The target was a UbiC transcription regulator-associated domain-containing protein from Streptomyces.

Target sequence: MAAALGGPPGTRVVLWRSVLSRAGSPWAIREMYVPLGLVDLQAQHLLATDLVDASEVLDKAGLPETAYAHSTSARPTRGDEAELLKSPVALALSVRRVSYSGEQARSCEYVIIRADRVALAGSSGNVPNYGEPDAK

Starting minibinder sequence: GILTLRKRFDFEDGSVENSIVYVFFDDSEDIDDVIELAKDVAAEVLWRPPGVKSVKITITIKRS

Predicted complex (target, then binder):
Amino acid sequence: MAAALGGPPGTRVVLWRSVLSRAGSPWAIREMYVPLGLVDLQAQHLLATDLVDASEVLDKAGLPETAYAHSTSARPTRGDEAELLKSPVALALSVRRVSYSGEQARSCEYVIIRADRVALAGSSGNVPNYGEPDAK
Amino acid sequence: GILTLRKRFDFEDGSVENSIVYVFFDDSEDIDDVIELAKDVAAEVLWRPPGVKSVKITITIKRS
């Protein structure tokens, strides 16, 4: 995590964690990491709430997004994640997004998703019938 | 059932890309809640790349 933000080992970060739900049912956990020192205490508080867009807070702090990188992987669900998701689901999708302002990594976000509820796919070009579920 | 949300990006350079979310649901679930879940997932993980000229979203629902 600290390496994803471009810092040496031991680089301090601020972590915010929330549970994403729909119709009373958790579907994911969102974790956001911001390097300590990029934001003042007021911005840190705003980032910790679900009421504000983290990108808007970082933009107003003088760190507009100029690039991002992302990856998706599957892994076993951790015990603390299963508790938060209120589900015995054994497998999770971990979606990581690192946001940059120039050369500065400004945030690293994970969305840890119940793999039994969601799958992700993509295509490039005009692929006929892409996105239809595979019947076999 | 399966709900498919497809985001089609048409780029300024003429290229086309799609990003897709599949949501698996029990046919007893309220379909409006499943649609909203798909939109929630898309908002969290289907980021808009630079150079996008237009976006088209298609939702297809297939009951079991």
């Amino acid at each position: 995590m600290a390496a994803a933000l471009g810092g040496p080992p031991g680089t301090r970060v601020v972590l915010w964690r929330s549970v994403l739900s729909r119709a009373g049912s958790p579907w994911a956990i969102r974790e956001m990491y911001v390097p300590l020192g990029l934001v003042d205490l007021q911005a840190q508080h705003l980032l910790a709430t679900d009421l504000v867009d983290a990108s808007e807070v970082l933009d107003k702090a003088g760190l507009p997004e100029t690039a991002y990188a992302h990856s998706t992987s599957a892994r076993p669900t951790r015990g603390d994640e299963a508790e938060l998701l209120k589900s015995p689901v054994a497998l999770a999708l971990s979606v990581r997004r690192v946001s940059y302002s120039g050369e500065q990594a400004r945030s690293c976000e994970y969305v840890i998703i119940r793999a039994d509820r969601v799958a992700l796919a993509g295509s490039s070009g005009n692929v006929p019938n892409y996105g239809e579920p595979d019947a076999k | 059932g399966i709900l498919t949300l497809r985001k089609r990006f048409d780029f300024e350079d003429g290229s086309v890309e799609n990003s897709i979310v599949y949501v698996f649901f029990d046919d007893s679930e309220d379909i409006d809640d499943v649609i909203e879940l798909a939109k929630d997932v898309a908002a969290e993980v289907l980021w808009r790349p630079p150079g996008v000229k237009s976006v088209k979203i298609t939702i297809t629902i297939k009951r079991s």

All structures and effects on binding were computed, not measured.

The first variant applied R8G/F24Y/D40P to the starting design, the initial template. Binder F24 had paired with the backbone of target R117, D40 had touched target R22 and W27, and R8 had lacked a steady partner. Once the swaps were made, the predicted interaction was severely undermined. No reliable complex emerged, possibly because proline disrupted the binder's helix.

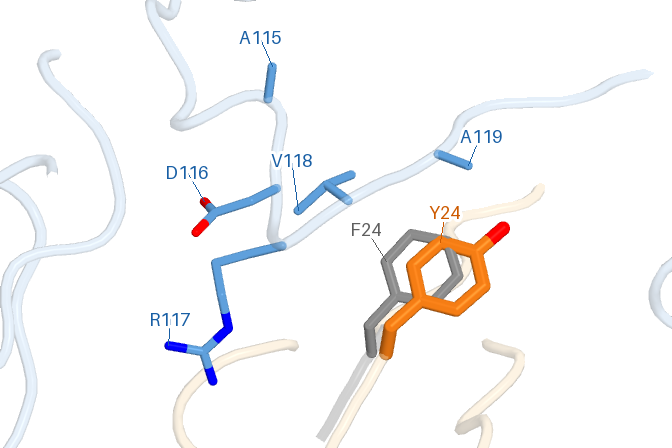
F24Y beside target A115 to A119, with the old side chain gray, the new one orange and target residues blue. Here and below, any dashes link polar atoms that lie close in one sampled model; the description keeps to bonds found in a majority of the models.

F24M/L37M/V41L changed binder F24 and two helix residues that had rested on target W27. With this variant, the binder was predicted to bind much more loosely. It could not be placed with confidence, so hydrophobicity alone was apparently insufficient across these positions.

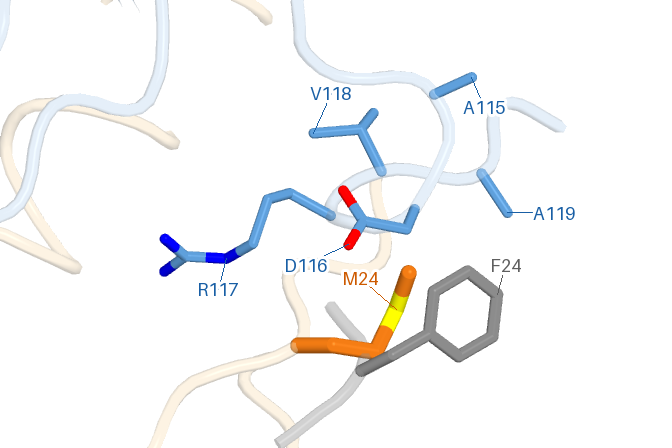
F24M beside target A115 to A119.

In E17K/Y22L/V41L, the replaced residues had touched target S124, A119, and W27 with V118, respectively. Predicted target engagement fell far below the template's. Without a dependable pose the cause stayed unclear, although V41L was shared with the previous variant.

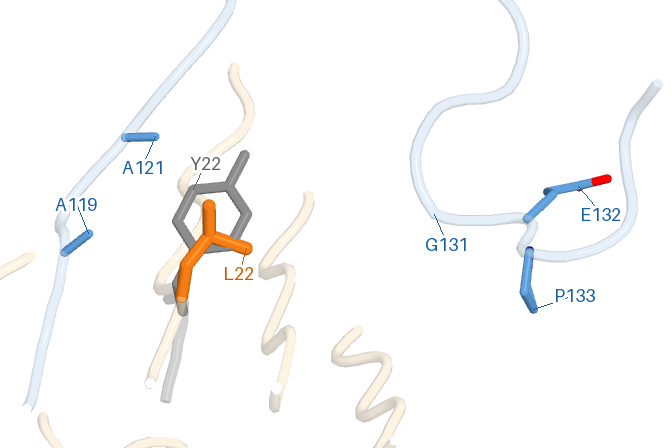
Y22L near target A119, A121 and P133.

E17Q/V21A/W47F altered binder E17, beside target S124; V21, which had grazed the target; and W47, which had lain against target Y68, H70, V95 and R97. According to the model, binding increased, and this variant became the template. F47 kept those partners, and binder R48 gained a backbone hydrogen bond to target Y68. The smaller ring may have let the loop settle, though that swap was not isolated.

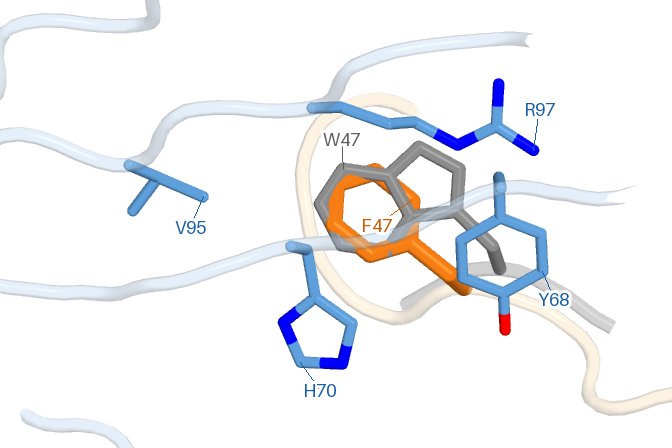
W47F among target Y68, H70, V95 and R97.

S19L/D33F/L37A replaced the peripheral binder S19, along with D33, which had touched target A23, and L37, which had covered target R22 and W27. Once these were introduced, the design became a much weaker predicted binder. The same partners remained, but alanine probably filled the space beside target W27 less well.

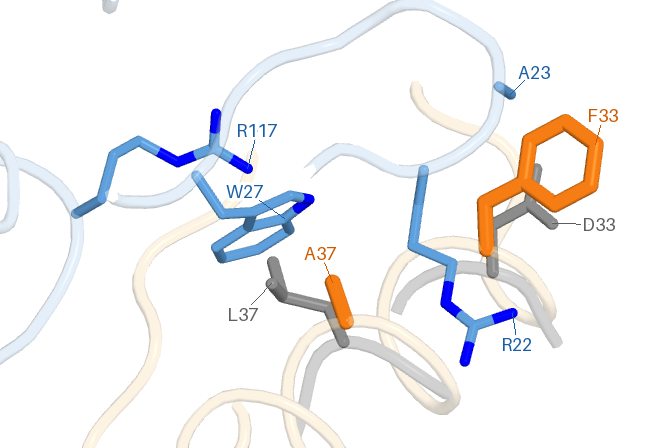
L37A and D33F near target R22, A23 and W27.

Before E36D/F47L, binder E36 had leaned on target R22, and F47 on the patch around target Y68. Against the template, the variant lost heavily on predicted affinity. L47 reached only target H70 and, despite new contacts elsewhere, binder R48 lost its bond to target Y68. An aromatic ring seemed better able to span this patch.

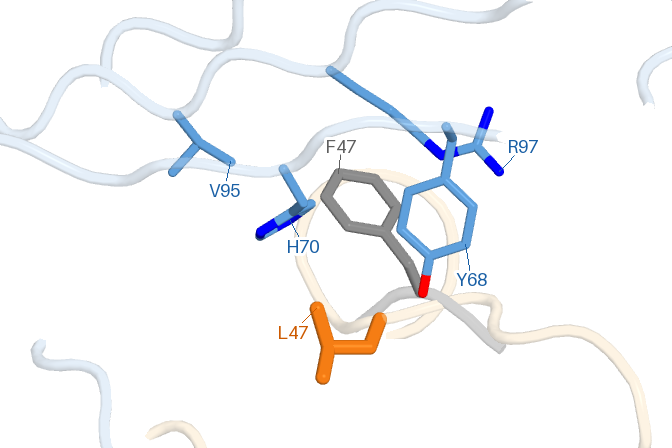
F47L among target Y68, H70, V95 and R97.

V41Q/E44Q replaced binder V41, which had contacted target W27 and V118, and E44, which had touched target L20 and W27 and formed a salt bridge with target R30. Once both swaps were made, the modelled interaction was greatly weakened. No credible pose remained, perhaps because a nonpolar contact turned polar while a charge pair disappeared.

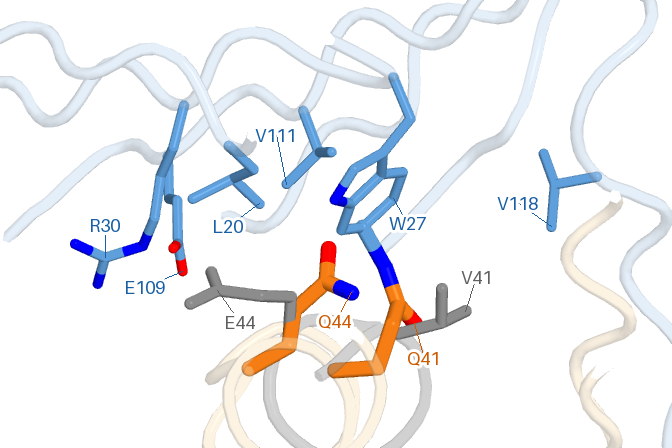
E44Q and V41Q near target L20, W27, R30 and V118.

T4V/Q17T/S19I involved binder Q17, which had rested on target S124, and two strand residues with only glancing contacts. In this form, the binder was expected to hold the target more loosely. T17 only brushed target S124, and V4 had no consistent partner, small losses that may have added up.

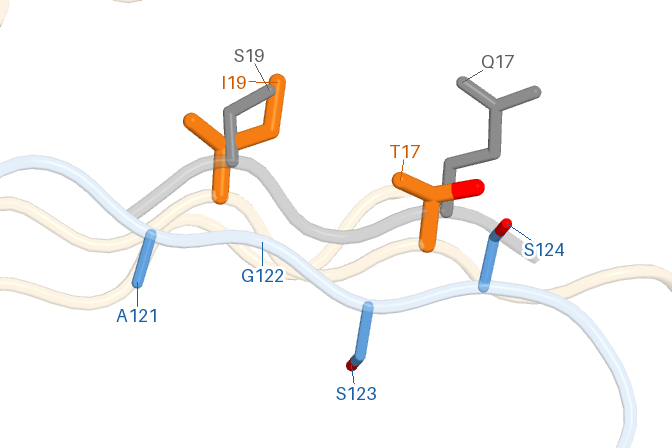
Q17T and S19I along target A121 to S124.

In Y22W/E44Y/R48Y, binder Y22 had touched target A119 and P133, E44 had paired with target R30, and R48 had bonded to target Y68. Computed engagement was reduced relative to the template. W22 reached further, adding a hydrogen bond to target G131, but Y44 could not form the salt bridge, which may have outweighed that gain.

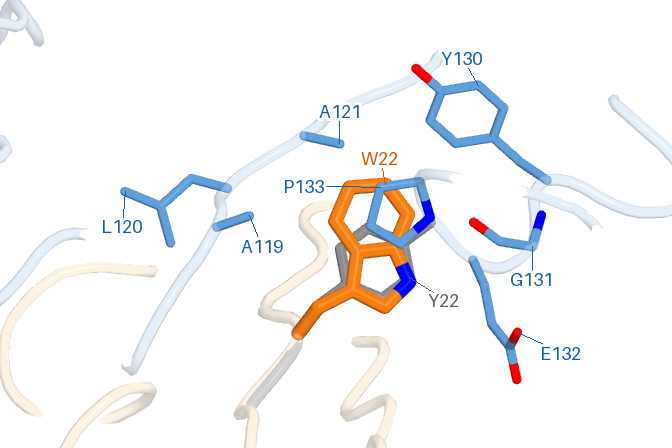
Y22W near target A119, A121 and Y130 to P133.

I20V/L37E/E44D changed binder I20, which had contacted target A121 and Y130, and two helix residues bordering target W27. According to the model, binding decreased sharply. No trustworthy complex was obtained. Plausibly, a charge at binder position 37 suited the tryptophan face poorly, or the shorter D44 fell short of target R30.

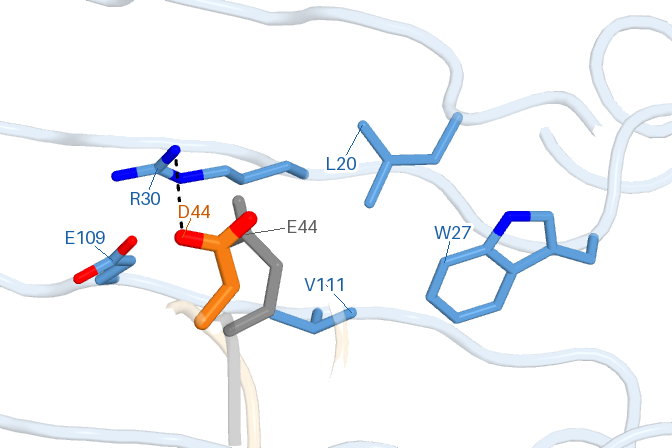
E44D near target L20, W27, R30 and E109.

V16T/L46F replaced binder V16, backbone-paired with target G125, and L46, which had skimmed target L120. Once the pair was introduced, the design became a weaker predicted binder. Both contacts persisted, but binder R48 lost its bond to target Y68, suggesting that the bulkier F46 shifted the loop.

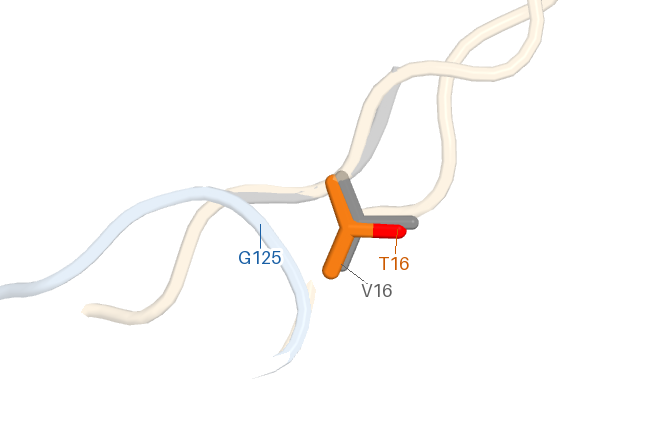
V16T beside target G125.

D33F/D40N removed two binder acids: D33, next to target A23, and D40, salt-bridged to target R22. Against the template, this variant lost by a wide margin on predicted affinity. Its placement was uncertain. Losing the bridge was a plausible cause, but D33F had also appeared in an earlier steep decline.

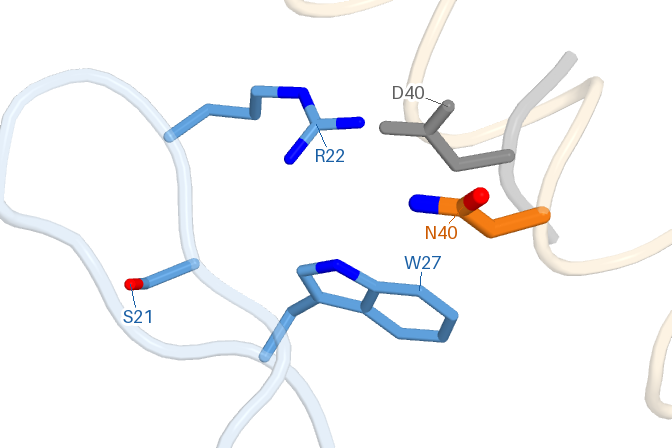
D40N near target S21, R22 and W27.

Before R6A/I20V/R48E, binder R6 had grazed target Y130 and G131, I20 had met target A121 and Y130, and R48 had bonded to target Y68. Once the swaps were made, the predicted interaction was roughly preserved, and the template was retained. V20 and E48 kept their contacts, consistent with backbone bonds that depended little on the side chain.

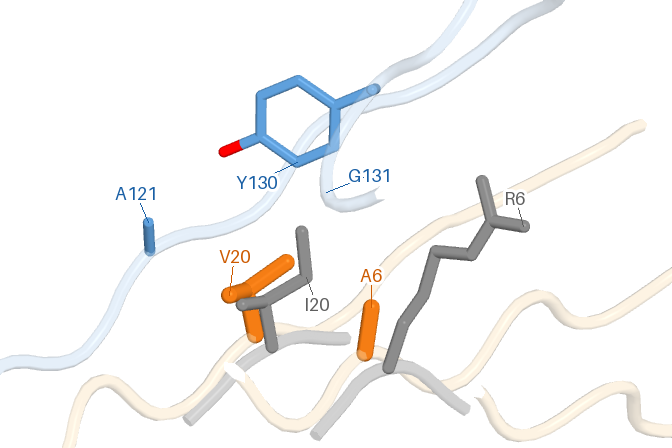
I20V and R6A near target A121, Y130 and G131.

N18S/S19A shortened binder N18, which had hydrogen-bonded to target S123 through both backbone and side chain, and S19, which had brushed target A121 and G122. This variant was predicted to bind more tightly and became the template. S18 kept only the backbone pairing, while binder T4 gained contact with target G131. These contacts did not readily explain the improvement.

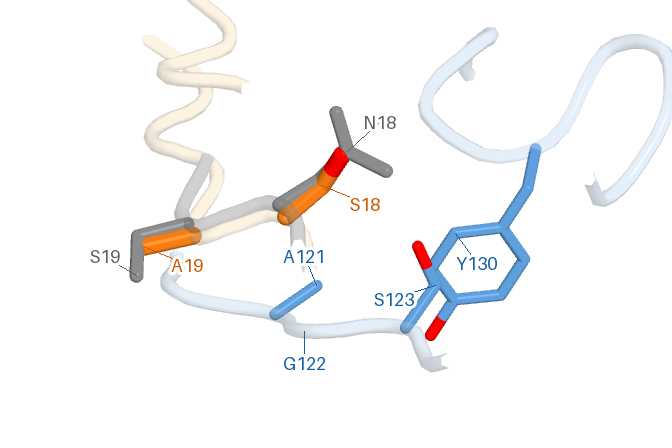
N18S and S19A near target A121 to S123 and Y130.

In L37M/R48T/P50F, binder L37 had lain on target R22 and W27, R48 had bonded to target Y68, and P50 had made no lasting contact. Predicted engagement improved, making this variant the template. M37 additionally reached target R117, T48 kept the backbone bond, and F50 lay along target E65 to Y68, although binder Q17 no longer rested on target S124. The added packing probably helped, but no swap could be credited alone.

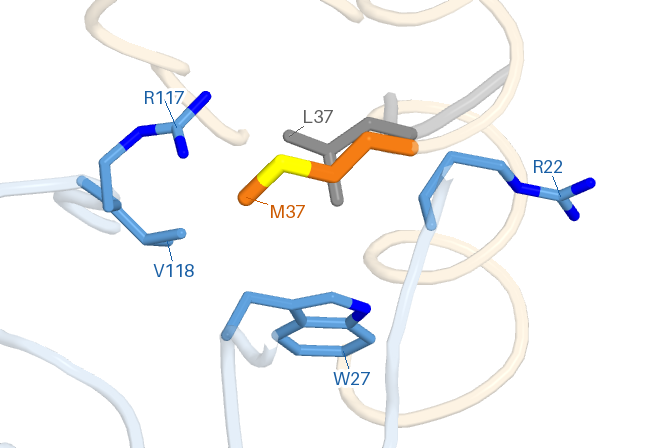
L37M among target R22, W27, R117 and V118.

E29W/E36W/D40I replaced binder E29 and D40, salt-bridged to target R117 and R22 respectively, and E36, which had leaned on target R22. According to the model, the swaps decreased binding. The tryptophans found additional neighbors, but both bridges vanished and binder M37 and V41 each lost some packing. Extra bulk apparently did not compensate for the charge pairs.

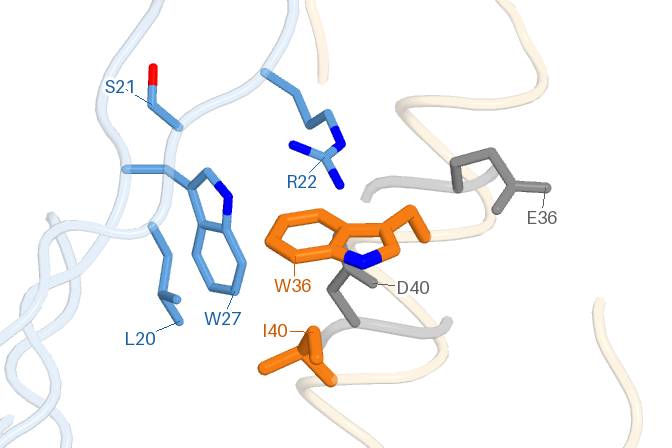
D40I and E36W near target L20, R22 and W27.

The best design overall carried E17Q/N18S/S19A/V21A/L37M/W47F/R48T/P50F and had a confidently modelled interface, with predicted binding far better than at the start.

Final sequence: GILTLRKRFDFEDGSVQSAIAYVFFDDSEDIDDVIEMAKDVAAEVLFTPFGVKSVKITITIKRS

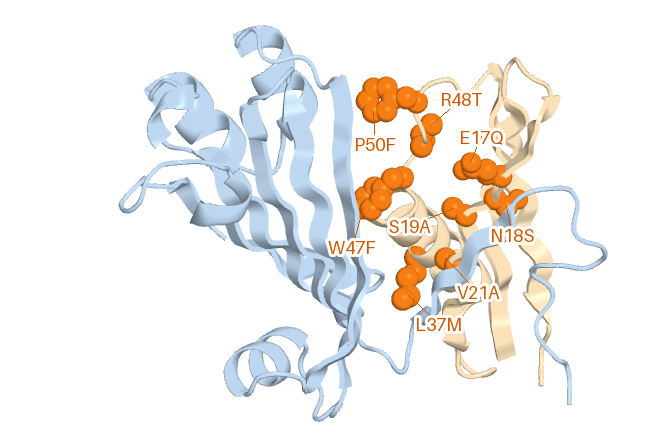
The final complex, with the target pale blue, the binder pale orange and side chains differing from the start as orange spheres.

Taken together, the predictions favored a binder strand whose positions 16, 18, 20, 22 and 24 paired with the backbone of target G125, S123, A121, A119 and R117. Small residues suited binder positions 18 and 19, isoleucine or valine served at 20, and the aromatic Y22 and F24 were retained.

On the binder helix, they favored nonpolar M37 and V41 against target W27, and V45 against target V95, V111 and L120. Around these, acidic binder E29, D40 and E44 faced target R117, R22 and R30. In the following binder loop, phenylalanines at 47 and 50 suited the surface around target Y68, while position 48 supplied a backbone bond with varied side chains.

The predictions disfavored variants that removed those salt bridges, put proline in the helix, placed alanine or glutamate at 37, replaced V41, or put leucine at 47. Because swaps were always made in combination, each of these preferences remained an inference.